Mutations in a minibinder against a Kingella DUF1415 domain-containing protein

The target was a DUF1415 domain-containing protein from Kingella.

Target sequence: MPHNPQPYLQATTEWLEKAVIGLNLCPFAKAPHNKGQIRIHVSFAKHLDAFLEDVDAEIRRLLDTPAETLETTLLVCATLFDDFLIFNDMLDAAEQAIEDNGATGIVQIAPFHPQFQFDGTDVDDIGNYTNRSPYPTLHFIREDSIEKAAQAFPDPAVIFERNIETLQKIGREGWEKLGISGCPIHHDKESAS

Starting binder sequence: MSLFEEVFREVFSENPNLDEKEMLRAVKRALRQKFGGFPMTRKQRKEFEELFEEFWEKYLESR

The predicted pose of the binder on its target:
Amino acid sequence: MPHNPQPYLQATTEWLEKAVIGLNLCPFAKAPHNKGQIRIHVSFAKHLDAFLEDVDAEIRRLLDTPAETLETTLLVCATLFDDFLIFNDMLDAAEQAIEDNGATGIVQIAPFHPQFQFDGTDVDDIGNYTNRSPYPTLHFIREDSIEKAAQAFPDPAVIFERNIETLQKIGREGWEKLGISGCPIHHDKESAS
Amino acid sequence: MSLFEEVFREVFSENPNLDEKEMLRAVKRALRQKFGGFPMTRKQRKEFEELFEEFWEKYLESR
Repeated sequence: MPHNPQPYLQATTEWLEKAVIGLNLCPFAKAPHNKGQIRIHVSFAKHLDAFLEDVDAEIRRLLDTPAETLETTLLVCATLFDDFLIFNDMLDAAEQAIEDNGATGIVQIAPFHPQFQFDGTDVDDIGNYTNRSPYPTLHFIREDSIEKAAQAFPDPAVIFERNIETLQKIGREGWEKLGISGCPIHHDKESAS
Repeated sequence: MSLFEEVFREVFSENPNLDEKEMLRAVKRALRQKFGGFPMTRKQRKEFEELFEEFWEKYLESR
């Protein structure tokens, strides 16, 4: 019986459009989104080994596909890694998969998670929302894309600091008004009970 | 002080008995948690590797 990816695709697309692009959290996301160059793929893996097979497949897809066709990939975890600590542990294995597939120097991974918390912050700090996707998500980024972005913004801390200021300005109320399906706040309340 | 230096100093001081591979994993995890992944340019990766070797040498000397 096949899984239905549509709710996850919808929530992730809304987050990409309303938060990432709409709040300018990643200034370089809009062009590839408009060109259809962002792949959003949903993993229904039930075990770490099966998920890491999905990671391998997405790395190889990027290696085998021109950036013009596929600039970047969001791998969405539908079934695993609700616990942020377990998600972080998985990231070590995902980074090893980059090396194991010969993608070192070509592809890097950035994490997004509903309960993302930057080190040294309170869990409820609004700045954590820069990385709070509706579902646990791996962002596979081409190094050539990082190089292009760095030509426009040589210091990534500028983008980081600006994002914090943007989120502080709109606050929790402004974030909620975006209306993203699968909001991490509502999901967290259900899980915590 | 560079972005890497702050992270390296914290991680190396907090972890007195790690081997080189464990320490490298620890600093990469810390960067990920501090900056949300920290995608590196090729220049930044070279800077990271050079600075890590510098910190690692000092760490061995202090043991």

All structures and outcomes here were computed, and none was confirmed by experiment.

As a variant of the starting design, R42P+R45K was a weaker predicted binder and was dropped. Binder Arg42, in helix 3, had formed salt bridges with target Glu143, Asp144 and Glu147, whereas proline only rested against Glu147. Binder Lys45 preserved the bridge to target Glu143, so the charge lost at position 42 seemed the likelier cause.

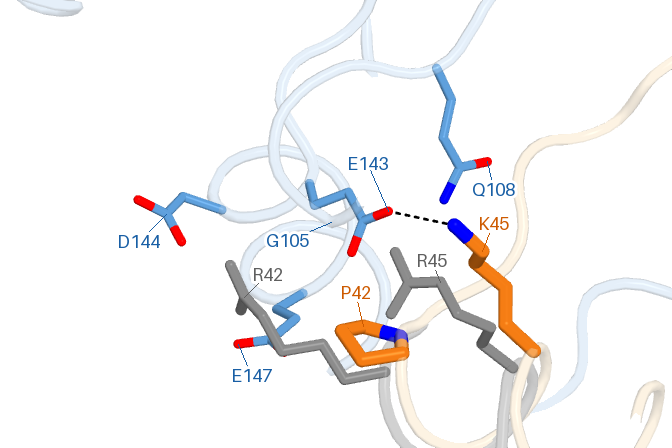
R42P+R45K near target Glu143, Asp144 and Glu147, with old side chains in gray, new ones in orange and target residues in blue. In every panel, a dashed line is a polar contact in that particular model; the description keeps to bonds found in a majority of the models.

With R29K+G36Y introduced, predicted affinity fell, and the starting design stayed. Binder Lys29 kept arginine's salt bridge to target Asp89 but lost its contacts with Asp92 and Asn88. In the binder's loop, Tyr36 gave up glycine's backbone hydrogen bond to target Asn131 and lay against Ala110, Pro111, Phe116 and Asn131. The added packing apparently did not repay the lost polar contacts.

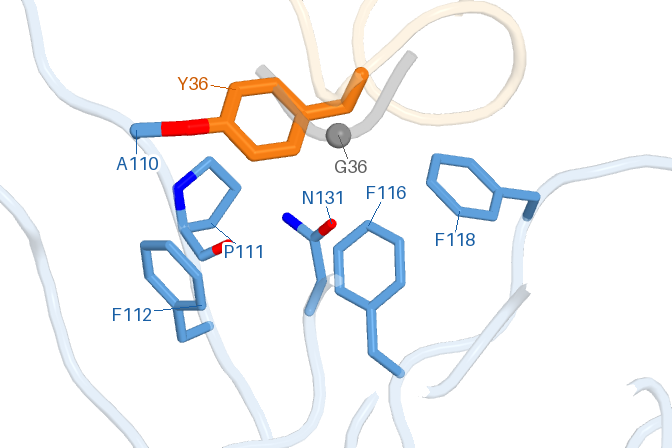
G36Y beside target Ala110, Pro111, Phe116 and Asn131.

Relative to the working design, K34A+R42F made a far poorer predicted binder and was discarded. Binder Lys34 had only grazed the target, while Arg42 had paired with its acidic patch. The mutant could not be placed reliably, so blaming an uncharged ring among those carboxylates remained an inference.

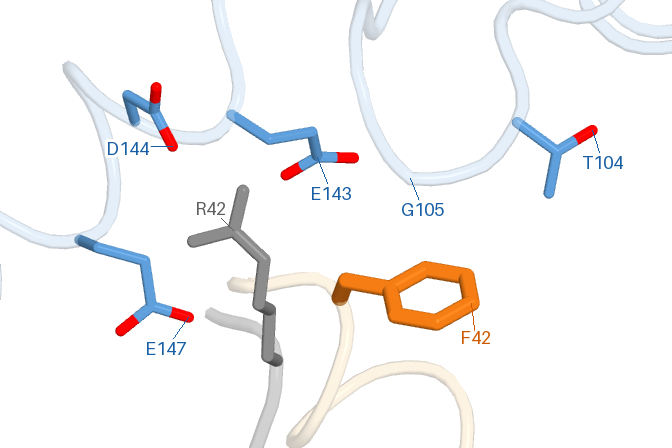
R42F with target Glu143, Asp144 and Glu147.

The M40H+R45Y mutant was modelled as a weaker binder and was not kept. Binder His40 retained the backbone hydrogen bond to target Gln108 and added further hydrogen bonding and packing there. Binder Tyr45 lost arginine's salt bridge to target Glu143 and found no lasting partner, which probably outweighed any gain.

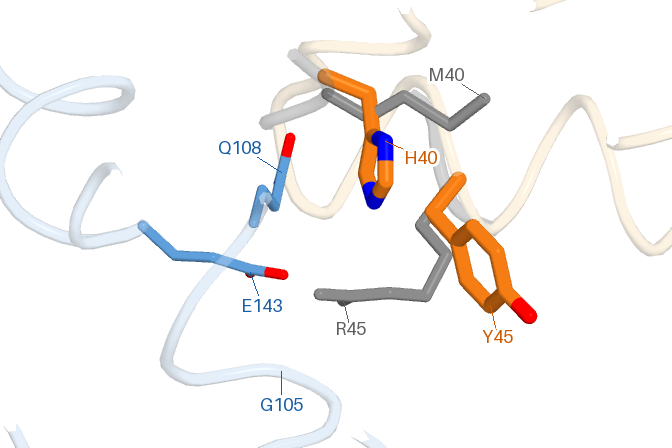
M40H+R45Y near target Gln108 and Glu143.

With K28R+Q33L, computed affinity rose, and this mutant became the working design. Binder Leu33, in helix 2, kept the main-chain hydrogen bond to target Asp119 and added a nonpolar contact with Phe84. Binder residue 28 only brushed target Glu95 before and after. Covering the aromatic ring was the more plausible benefit, although neither mutation was tested alone.

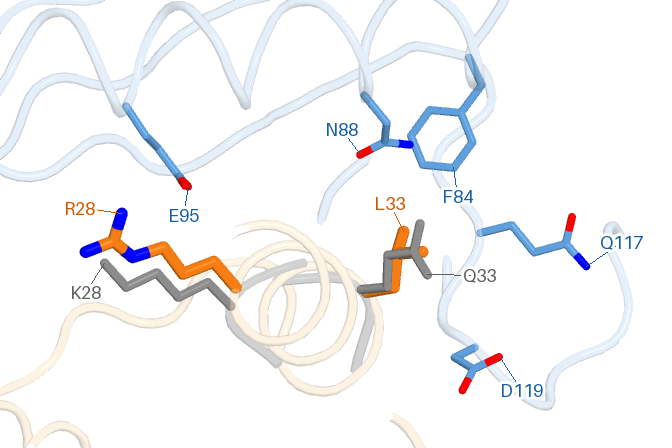
K28R+Q33L with target Phe84, Glu95 and Asp119.

Compared with that design, R32K+R42Y gave a much poorer predicted binder and was set aside. Binder Arg32 had hydrogen-bonded to target Asn88, lain against Leu91 and Pro111, and bridged to Asp92 and Glu95. Binder Arg42 had bridged to target Glu143 and Asp144. No dependable complex emerged for the mutant, leaving the cause open, though the result matched the earlier losses of Arg42.

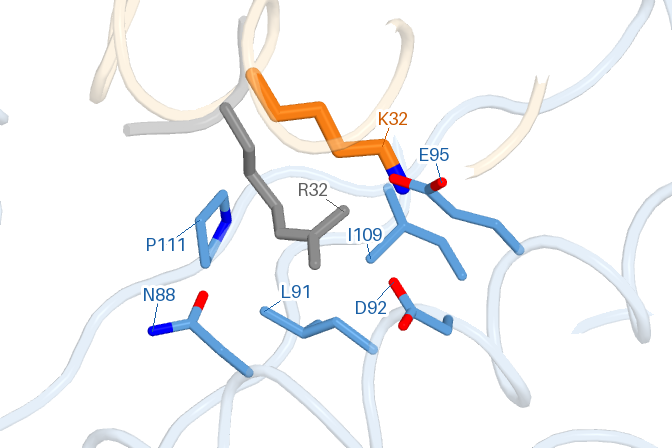
R32K laid onto the earlier design's pose, near target Asn88, Leu91, Asp92, Glu95 and Pro111.

As a variant of the working design, G37A+F38L was a stronger predicted binder, and both mutations were carried forward. Where glycine had hardly reached the target, binder Ala37 settled against target Ala110 and Phe112 and made a backbone hydrogen bond to Asn131. Binder Phe38 had lacked a stable contact, but Leu38 met target Pro156, as did binder Gln44. A closer loop fit seemed to outweigh binder Arg32 losing its salt bridges and its bond to the backbone of target Asn88.

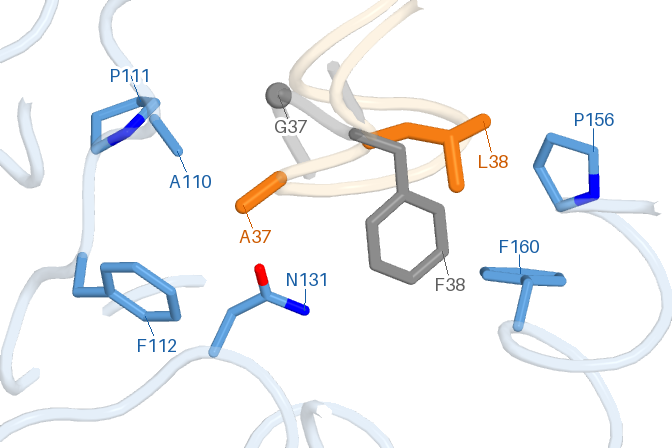
G37A+F38L beside target Ala110, Phe112, Asn131 and Pro156.

With A37L+L38W introduced, expected affinity fell sharply, and the working design stood. Binder Leu37 lost alanine's packing and hydrogen bond, while Trp38 touched target Ala110 instead of Pro156. The larger side chains probably kept the loop from seating. The salt bridges of binder Arg32 returned without rescuing the mutant.

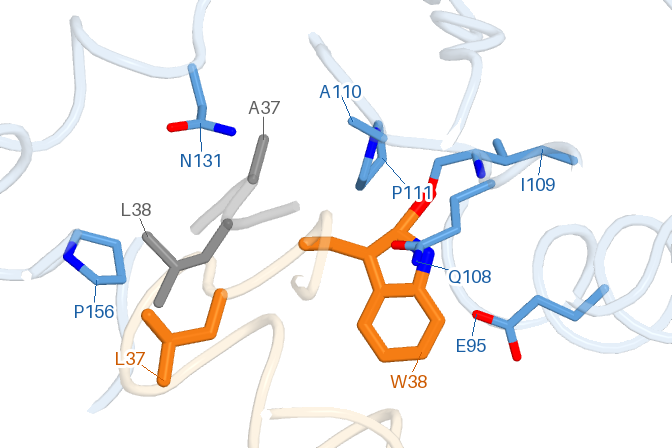
A37L+L38W with target Ala110, Pro111, Asn131 and Pro156.

Relative to the working design, L33F+R45K made a roughly equivalent predicted binder and was not adopted. Binder Phe33 kept leucine's contacts with target Phe84 and Asp119 and also reached Asn88, while binder Lys45 maintained the bridge to target Glu143. Each mutation preserved the chemistry of its position, which may explain the tolerance.

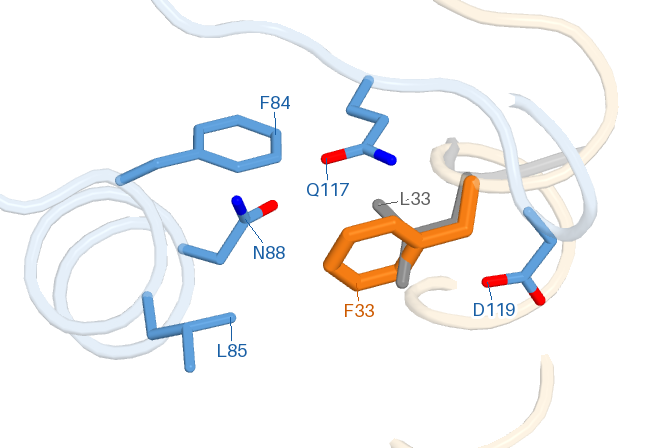
L33F near target Phe84, Asn88 and Asp119.

The R25Q+G36L mutant was computed to be a far weaker binder and was dropped. Binder Gln25 only skimmed target Asp92, against which arginine had packed, and binder Leu36 engaged the target as faintly as glycine had. Nearby, binder Ala37 lost its packing with target Phe112, and binder Arg32 with target Pro111. Binder Glu10 also came near the like-charged target Asp119. Bulk at position 36 may have displaced the loop.

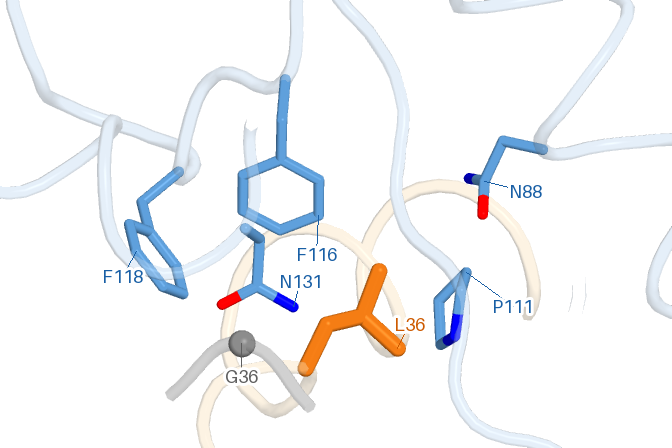
G36L beside target Pro111, Phe118 and Asn131.

With Q44W+R45K, predicted affinity held about steady, and the working design was retained. Binder Trp44 gave up glutamine's contact with target Pro156 and merely grazed Asp155 and Ala157, while binder Lys45 again paired with target Glu143. This suggested that the packing at position 44 contributed little.

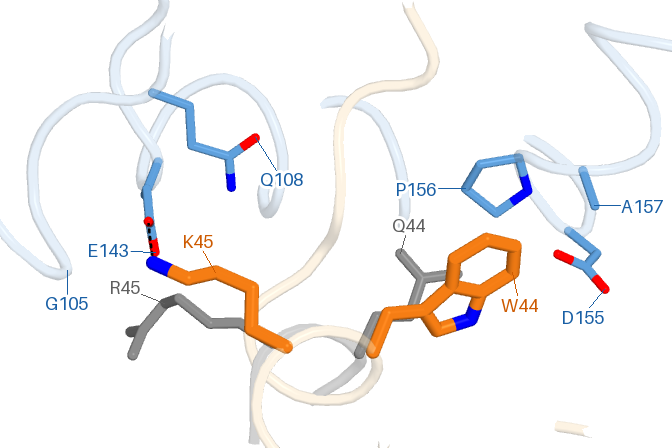
Q44W+R45K with target Glu143, Asp155, Pro156 and Ala157.

Against the working design, R29A+F35Y gave a comparable predicted binder and was not carried forward. Binder Ala29 lost arginine's salt bridges to target Asp89 and Asp92, and binder Tyr35 lay against target Phe160 as phenylalanine had. Those bridges appeared dispensable, unless the tyrosine offset their loss.

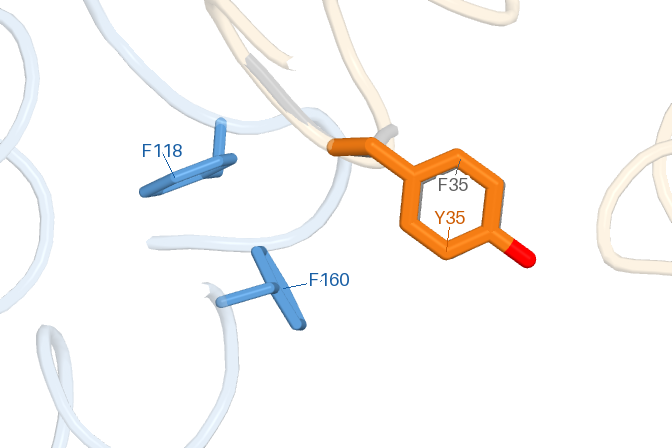
F35Y near target Phe118 and Phe160.

As a variant of the working design, A37L+R45M was a much weaker modelled binder and was discarded. Binder Leu37 touched target Pro111 in place of Ala110, Phe112 and Asn131, and the neutral binder Met45 could not form a salt bridge with target Glu143. Both changes echoed earlier setbacks, so crowding in the loop, lost charge or both could have been responsible.

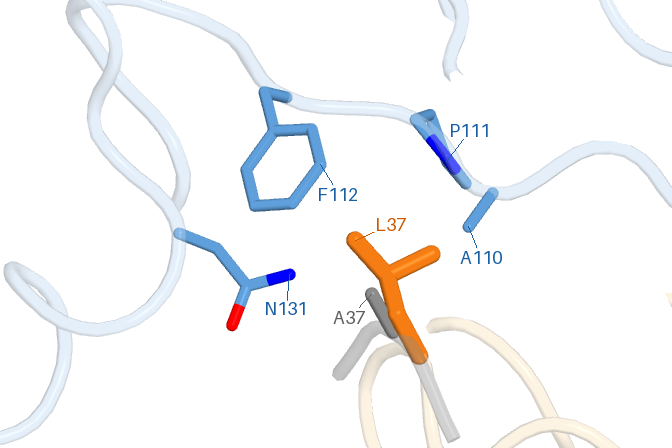
A37L beside target Ala110, Pro111, Phe112 and Asn131.

With L38K+T41Q introduced, computed affinity dropped steeply, and neither mutation was kept. Binder Gln41 gained packing against target Ala150, but binder residues 38 and 44 both lost target Pro156. Binder Ala37 also lost its contact with target Phe112 and its hydrogen bond to Asn131. A charged lysine probably suited the nonpolar proline surface poorly and unsettled the neighbouring loop.

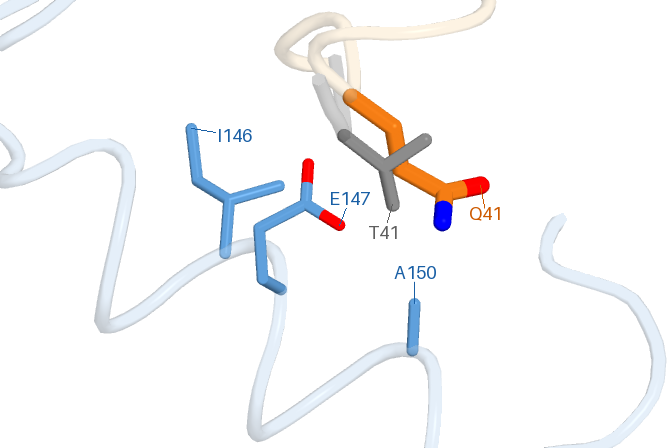
T41Q with target Ile146, Glu147 and Ala150.

Relative to the working design, R25N+R32Y made a better predicted binder and was adopted. Binder Arg32 had been resting on target Leu91 and Pro111 without its original salt bridges. Tyr32 kept that packing, extended it to target Phe84 and Phe116, and hydrogen-bonded to the backbone of Pro111. Binder Asn25 still met target Asp92, and binder Lys21 gained a salt bridge to target Glu99. An aromatic ring with a polar tip plausibly suited the hydrophobic site better than arginine, though its effect was not isolated.

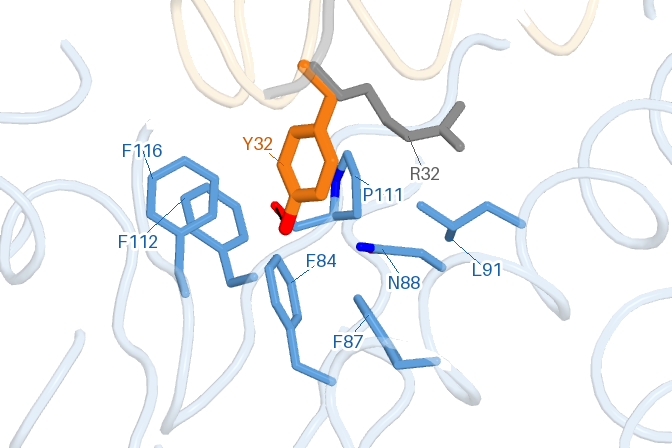
R32Y among target Phe84, Leu91, Pro111 and Phe116.

The best design overall carried R25N+K28R+R32Y+Q33L+G37A+F38L. It had a confidently modelled interface and was predicted to bind far better than the starting design.

Final binder sequence: MSLFEEVFREVFSENPNLDEKEMLNAVRRALYLKFGALPMTRKQRKEFEELFEEFWEKYLESR

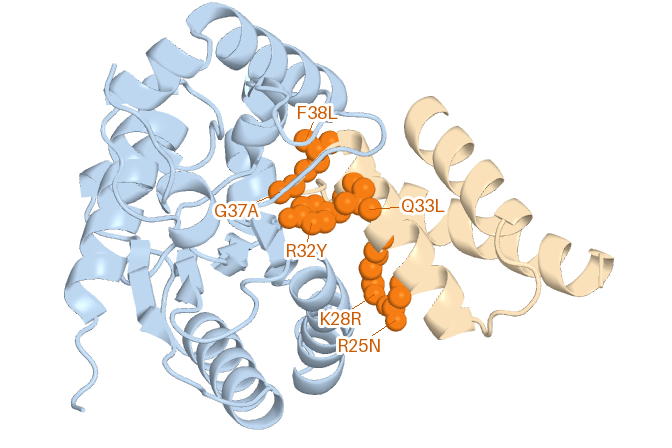
The whole final complex, with the target in pale blue, the binder in pale orange and side chains that differ from the start as orange spheres.

For this target, the predictions favored hydrophobic side chains on binder helix 2: tyrosine at 32 against target Phe84, Leu91, Pro111 and Phe116, leucine or phenylalanine at 33 against Phe84, and an aromatic ring at 35 against Phe160. In the binder's loop they favored glycine at 36, alanine at 37 against target Ala110 and Phe112, and leucine at 38 against Pro156. Binder Pro39, never varied, lay against target Phe28, Ile141 and Ile146, and the backbone of binder residue 40 bonded to target Gln108. On helix 3 they favored positive charge facing target Glu143 and Asp144, with arginine at 42 and arginine or lysine at 45. Binder positions 29 and 44 seemed more forgiving.

Because mutations came in pairs, these preferences remained inferences. The predictions argued against bulky residues at binder positions 36 and 37, tryptophan or lysine at 38, and neutral residues at 42 or 45, even when the mutant gained contacts elsewhere.